Researcher: The target is a bacterial DUF3996 domain-containing protein: MKKAAIILILLGSLAGLSFGESNHNIGLGLIVGEPTGVSFKLWSKQAVAFDAAAAWSLVGGEYFQVHGDFLLHNFNLFKVETGRMSLFYGAGARLKFAENATGGAETIFSLRVPVGLAYEFEKTPIELFLEIVPMLDLVPATELQLAGAVGFRYYF

The starting design is an 81-residue minibinder: DDDDFEDVIGLFADAFSLFRDLADRYGDENSPFYTRIKPGDDDDDDDRRAGAIRLFLSFASAVVELREDDFGPDELAELLA

Co-folded model of the target and the binder:
């Protein structure tokens, strides 16, 4: 509980500090796969970022979901002459809101361990990314999921 | 330049192909972008739950090892565990 409160305070503070600035720290874009929707990323430090997404699945059975992740990046694994390539990884959580057959609401809570690749263009503030995410559903039942997605973000 | 961009796209394509291979080989869902992983005996729900937790913790441990290699042993590792 203490860690969740600290994360919320940090996210609120960073969002407040970054709001209205042109530091290219805030990215908005699209993510396709699981999930499919809009994607957000906020850089906190040179290698530390937070991301979030809100989406609907392309495959039926899911209604709506949001997730948030804390990410670290390694920029030294790939050598590219233009732009910047990184391996990113971290931890996060997902809430999925689905409607069951009786019209009631079900909430699914999952832990996420995202791992992925990000490419940042040199001359434009655009990032391409791909992620593969082991997830552990905890509520209502314990299940292991593996999800994949690709996307892009534009940084302000 | 063009060679760098083609290399990046190739790497992304290889990563997606790996995901599809794992989902096709070990999954029990027909979604192109996600699958459930069944790491335990299908006949025993407790074994399946324990296997799911153990495998997830194995993924988490691998990520912690990456973090330790990249950033050294500081408090950030505790947030990833």
């Amino acid at each position: 509980m203490k860690k969740a409160a600290i994360i919320l305070i940090l996210l609120g503070s960073l969002a407040g500090l970054s709001f209205g600035e042109s530091n290219h720290n805030i990215g908005l874009g699209l993510i396709v796969g699981e999930p499919t929707g809009v994607s957000f990323k906020l850089w906190s430090k040179q290698a530390v970022a937070f991301d979030a997404a809100a989406a609907w699945s392309l495959v039926g059975g899911e209604y709506f979901q949001v997730h948030g992740d804390f990410l670290l990046h390694n920029f030294n694994l790939f050598k590219v002459e233009t732009g910047r390539m990184s391996l990113f990884y971290g931890a996060g959580a997902r809430l999925k809101f689905a409607e069951n057959a009786t019209g009631g609401a079900e909430t699914i809570f999952s832990l996420r361990v995202p791992v992925g690749l990000a490419y940042e263009f040199e001359k434009t503030p655009i990032e391409l990314f791909l992620e593969i995410v082991p997830m552990l559903d905890l509520v209502p039942a314990t299940e292991l999921q593996l999800a994949g997605a690709v996307g892009f973000r534009y940084y302000f | 330049d063009d060679d760098d961009f083609e290399d990046v796209i190739g790497l992304f394509a290889d990563a997606f192909s790996l995901f599809r291979d794992l989902a096709d080989r070990y999954g029990d869902e027909n979604s192109p972008f996600y699958t459930r992983i069944k790491p335990g005996d299908d006949d025993d729900d407790d074994d399946r739950r324990a296997g799911a937790i153990r495998l997830f913790l194995s993924f988490a441990s691998a990520v912690v090892e990456l973090r330790e290699d990249d950033f050294g042993p500081d408090e950030l590792a505790e947030l990833l565990a």

What is the site like?

Modeller: Mostly strands, rich in hydrophobic residues, with adjoining loops. Every structure and binding verdict here comes from computation rather than measurement. The starting design cannot be placed reliably on the target.

Researcher: If built, would the Ile37Leu + Arg67Ala mutant beat it?

Modeller: Most likely, yes. The binder's loop residue Leu37 meets target Leu144 and Leu146, with a backbone hydrogen bond to the former. Ala67, in helix 2, grazes target Leu72 and Tyr89, where a bulky, charged arginine may fit poorly. This becomes the parent sequence, the best so far, on which further swaps build.

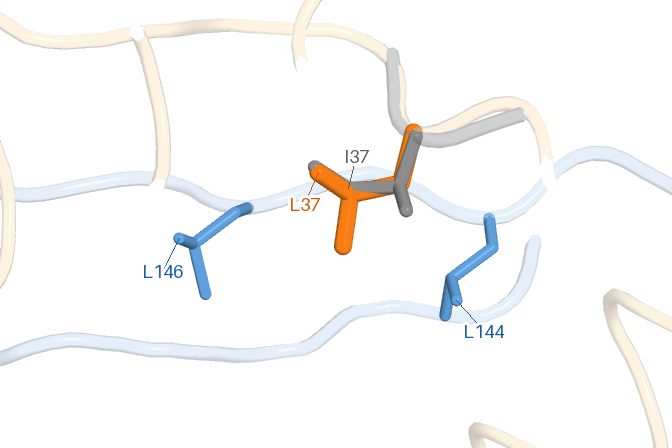
Ile37Leu beside target Leu144 and Leu146, with the old side chain gray, the new orange and target residues blue. Here and below, any dashes link polar atoms that lie close in one sampled model; the text follows the consensus of the predictions, so the two can differ.

Researcher: Does Phe16Leu + Phe71Leu compromise binding?

Modeller: It is predicted to, so the parent sequence stays. Phe16 in helix 1 brushes target Leu130, and Phe71 in helix 2 rests on target Ala47 and Leu72. With leucines, no reliable pose emerges, perhaps because at least one ring supports the fold or interface.

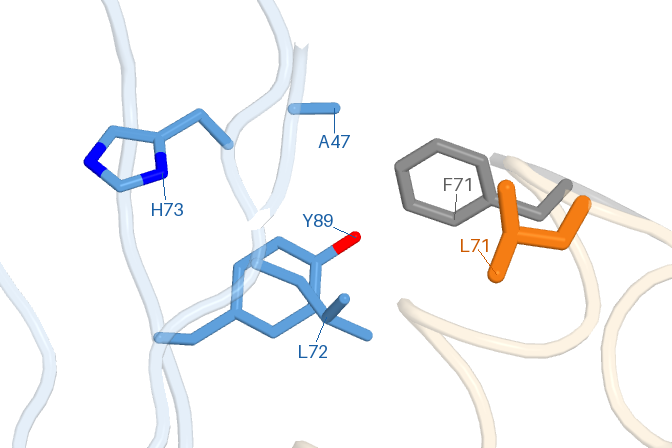
Phe71Leu laid onto the earlier pose, with target Ala47, Leu72, His73 and Tyr89.

Researcher: Does Tyr34Phe + Leu37Ile improve recognition of the target?

Modeller: Predicted recognition is about the same, and neither swap is kept. Strand residue 34 loses its hydroxyl and its hydrogen bond to target Gln145, while Ile37 makes no lasting contact. Since isoleucine can return here, Arg67Ala may explain more of the earlier gain.

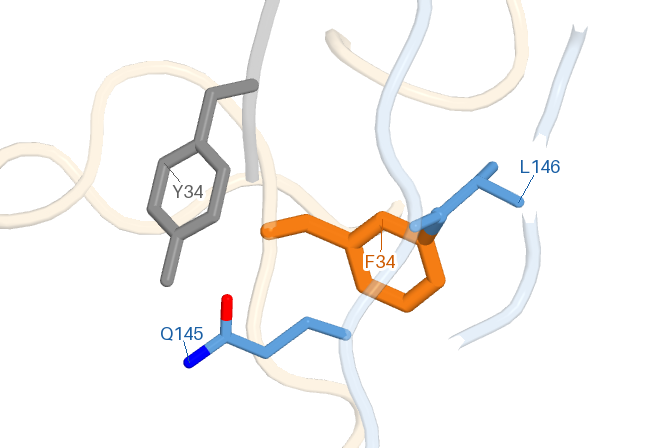
Tyr34Phe with target Gln145 and Leu146, the old binder laid onto the new pose.

Researcher: Estimate whether Val8Pro + Tyr34His improves, impairs or maintains binding.

Modeller: It likely improves it, and both carry forward. Position 8 trades target Met85 for Val80 while keeping Tyr119, and His34 retains the hydrogen bond to target Gln145. The binder's Phe5 displaces its Asp4 along the target's Lys79–Glu81 loop, removing a close pairing of negative charges. Proline, well suited to starting a helix, may encourage that rearrangement.

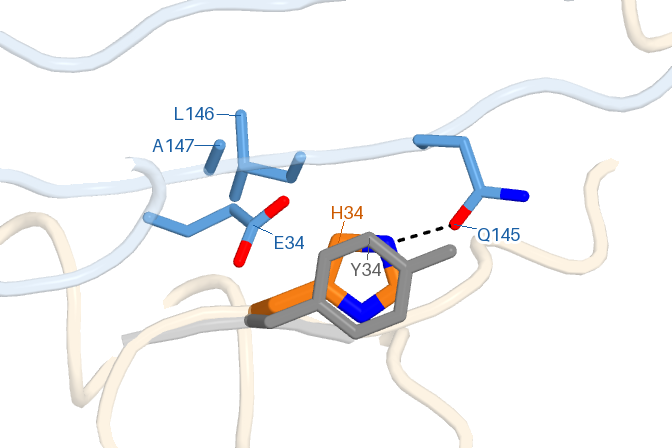
Tyr34His with target Glu34, Gln145, Leu146 and Ala147.

Researcher: Does Asp1Gly make a better binder?

Modeller: Yes, by prediction, and it is kept. Neither residue at this tip holds the target steadily, so contacts don't explain the gain.

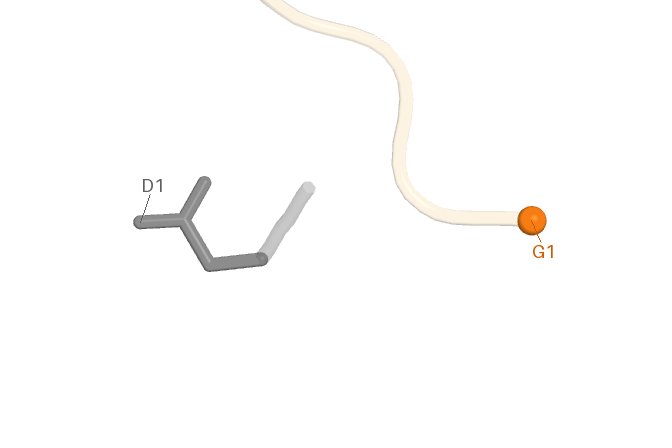
Asp1Gly, with no target residue close enough to draw.

Researcher: Should the Leu76Val mutant bind worse than the parent sequence?

Modeller: Yes, it is expected to, and is dropped. Leu76 in helix 3 just reaches target Leu72, and valine loses that touch. Its shorter reach or poorer fit to helices could be responsible.

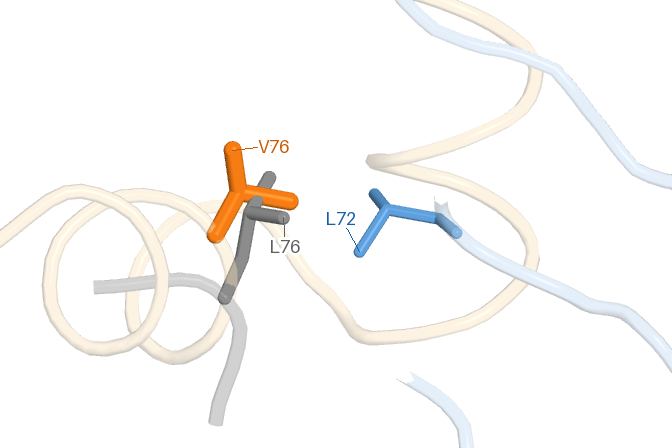
Leu76Val with target Leu72.

Researcher: Would Ile9Phe + Pro39Val beat the parent sequence?

Modeller: Most likely, yes, so both stay. Neither old residue has a steady partner. Now Phe9 in helix 1 lies against target Leu128, and loop residue Val39 skims target Leu144. Added hydrophobic contact plausibly helps, though the credit can't be divided.

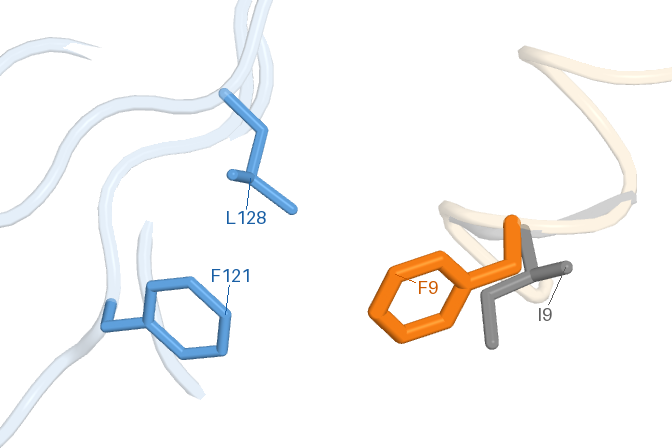
Ile9Phe with target Phe121 and Leu128.

Researcher: Does Phe12Arg + Phe56Trp compromise binding?

Modeller: Severely, in the prediction, and it is discarded. Phe12 in helix 1 covers a patch including target Met85, Leu117, Tyr119 and Leu128, which arginine abandons. Trp56 in helix 2 keeps most of its predecessor's contacts, while Phe5 leaves the target loop. Placing a charge at a greasy patch is the likelier cause, though it isn't isolated.

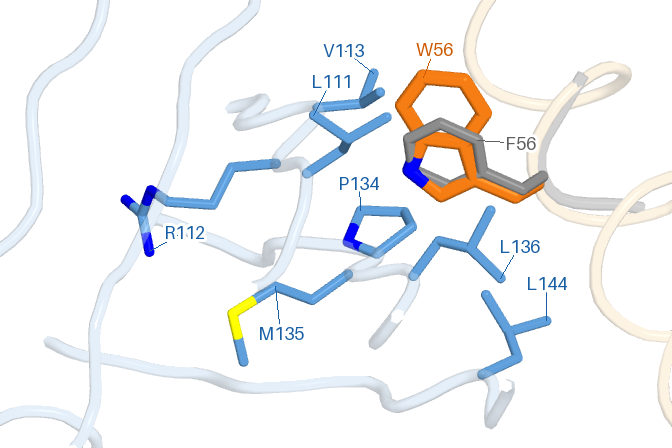
Phe56Trp amid target residues including Leu111, Val113, Pro134 and Leu144.

Researcher: Does Val63Met + Asp70Leu improve recognition?

Modeller: No, modelled recognition is far worse, so neither helix 2 swap stays. Leucine cannot make Asp70's hydrogen bonds to target Asn74 and Tyr89. The longer Met63 exchanges target Gly90 for Val115 and may fit less neatly than compact valine.

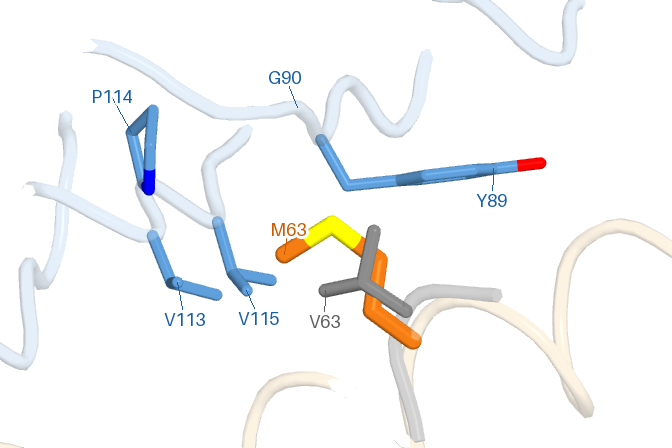
Val63Met near target Tyr89, Gly90, Val113 and Val115.

Researcher: What is your estimate for Phe19Gln + Ile53Phe?

Modeller: It likely impairs binding greatly, and is set aside. Phe19 in helix 1 sits on target Ile132 and Leu146 through Gly148, whereas polar glutamine hydrogen-bonds to target Thr36. Position 53 in helix 2 moves from target Thr142 to Leu136. The pose shifts and Phe5 loses its hold, possibly because a hydrophobic anchor is gone.

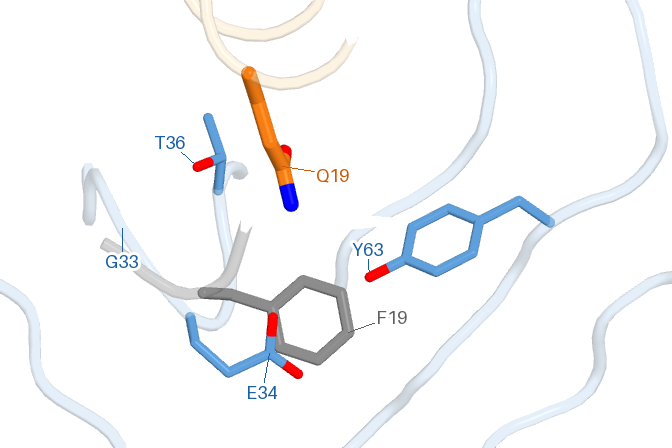
Phe19Gln with target Gly33, Glu34, Thr36 and Tyr63, the old binder laid onto the new pose.

Researcher: Is Ala52Ser + Ala60Leu a better binder?

Modeller: No, it is predicted to be about level, so the parent sequence stands. In helix 2, Ser52 still meets target Leu144, and Leu60 presses more fully on target Val113. Phe56 loses target Pro134, which may offset the added packing.

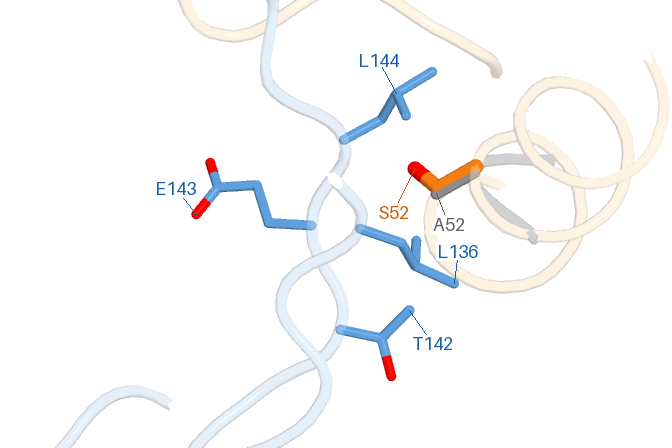
Ala52Ser with target Leu136, Thr142, Glu143 and Leu144.

Researcher: Should Asp7Ser + Glu75Lys bind worse?

Modeller: No, it is expected to bind better, and both are adopted. Neither loop position 7 nor helix 3 position 75 steadily touches the target, before or after. Elsewhere, Phe16 settles on target Leu130 and Leu80 on target Leu10, so any benefit from shedding negative charge seems indirect.

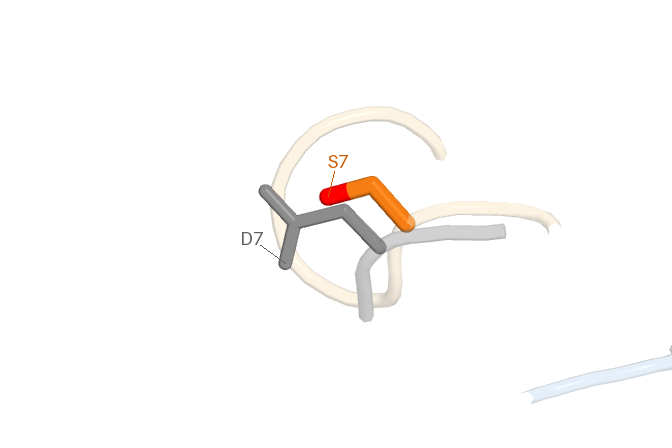
Asp7Ser, with no target residue near enough to show.

Researcher: If built, would Pro8Arg outdo the parent sequence?

Modeller: Probably not; it falls far short in the prediction, so proline stays. Arginine keeps target Val80 and Tyr119 and adds Met85, yet Phe5 comes off the target loop. This suggests that proline's rigid backbone helps position the neighbouring binder segment.

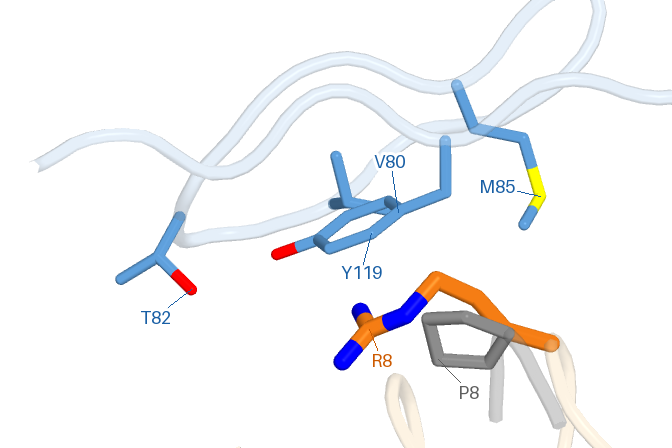
Pro8Arg with target Val80, Thr82, Met85 and Tyr119.

Researcher: Does Phe59Glu + Leu80Ile compromise binding?

Modeller: Yes, computed binding weakens, and the mutant is dropped. Phe59 in helix 2 lies on target Pro134, while glutamate only grazes target Val113. Leu80 in helix 3 meets target Ile9, Leu10 and Phe70, all lost with isoleucine. Either loss of hydrophobic packing could matter.

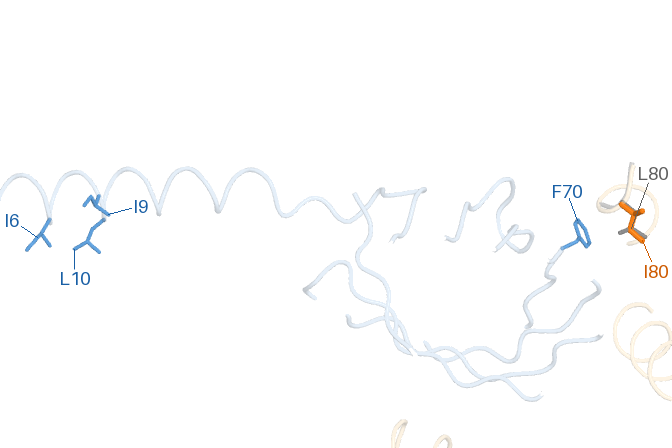
Leu80Ile with target Ile6, Ile9, Leu10 and Phe70.

Researcher: Does Phe56Met improve recognition?

Modeller: No, predicted recognition is essentially unchanged, and phenylalanine remains. Methionine covers the same patch, including target Leu111, Pro134 and Leu144, and adds target Arg112. A flexible hydrophobic chain apparently substitutes for the ring.

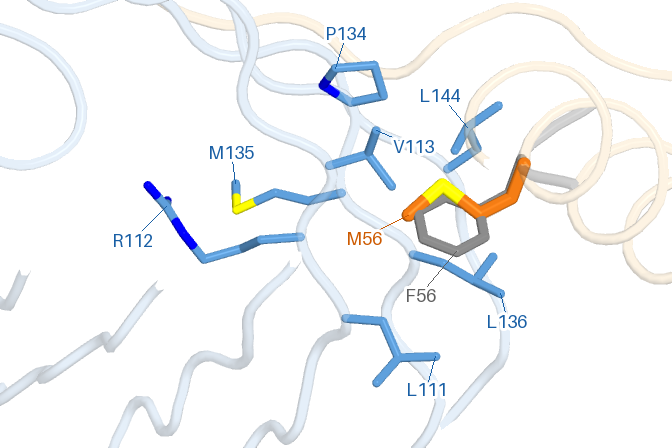
Phe56Met amid target residues including Leu111, Arg112, Pro134 and Leu144.

Researcher: Would Phe5Met + Leu37Ala improve, impair or maintain binding?

Modeller: It likely impairs it sharply, so neither is kept. Met5 holds target Lys79 and Val80 but loses Glu81. Ala37 keeps the backbone bond to target Leu144 but no longer reaches Leu146. One or both loop positions may need more bulk.

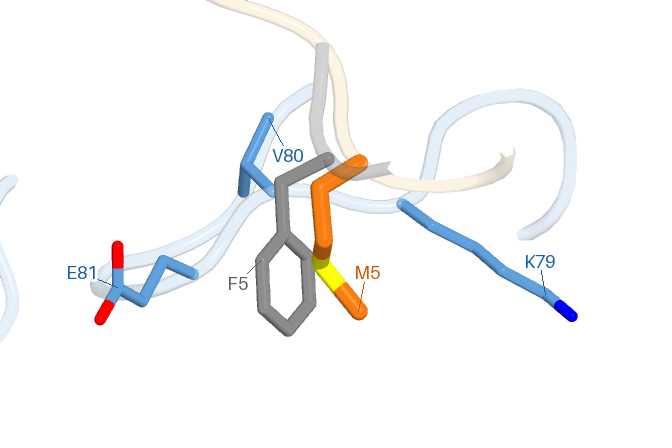
Phe5Met with target Lys79, Val80 and Glu81.

Researcher: Does Asp2Pro + Ser31Glu make a better binder?

Modeller: Yes, as modelled, and both are retained. Neither loop position has a steady target contact in either form. Phe56 regains target Arg112, while Phe16 loses target Leu130 and Leu80 loses target Leu10, leaving no clear explanation.

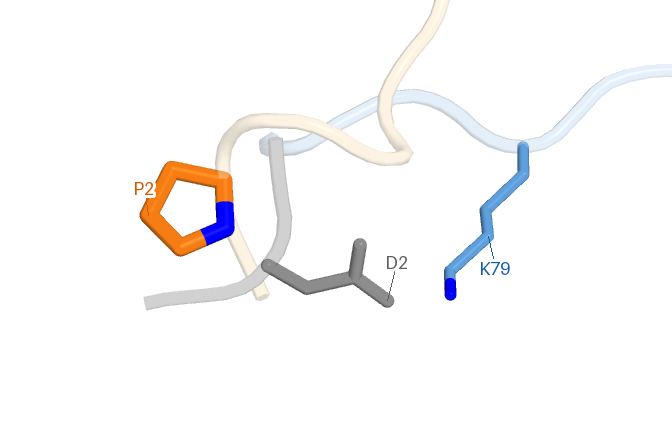
Asp2Pro with target Lys79.

Researcher: Which design is best overall?

Modeller: That mutant, with a confidently modelled interface and far better predicted binding than the start: GPDDFESPFGLFADAFSLFRDLADRYGDENEPFHTRLKVGDDDDDDDRRAGAIRLFLSFASAVVELAEDDFGPDKLAELLA

It carries Asp1Gly + Asp2Pro + Asp7Ser + Val8Pro + Ile9Phe + Ser31Glu + Tyr34His + Ile37Leu + Pro39Val + Arg67Ala + Glu75Lys.

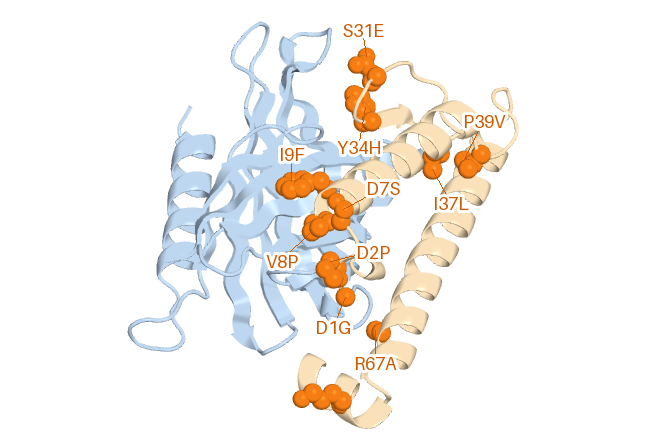
The final complex, with the target pale blue, the binder pale orange and side chains differing from the start as orange spheres.

Researcher: What does this target want from a binder?

Modeller: The predictions favor broad hydrophobic coverage of its strands, carried by binder Phe12, Phe19 and either phenylalanine or methionine at 56, with support from Phe9, Phe59, Val63, Phe71 and Leu80. They favor Phe5 against the target's Lys79–Glu81 loop, proline at 8, and fewer acidic residues at the binder's amino end. Polar contacts include backbone pairing of binder residues 33, 35 and 37 with the target's Leu144–Gly148 strand, and Asp70's bonds to target Asn74 and Tyr89.

They argue against arginine at binder position 8 and valine at 76. Less certainly, because those swaps come paired, they discourage polar or charged residues at 12, 19 and 59, a hydrophobic residue at 70, and smaller side chains at 5, 16, 37 and 71.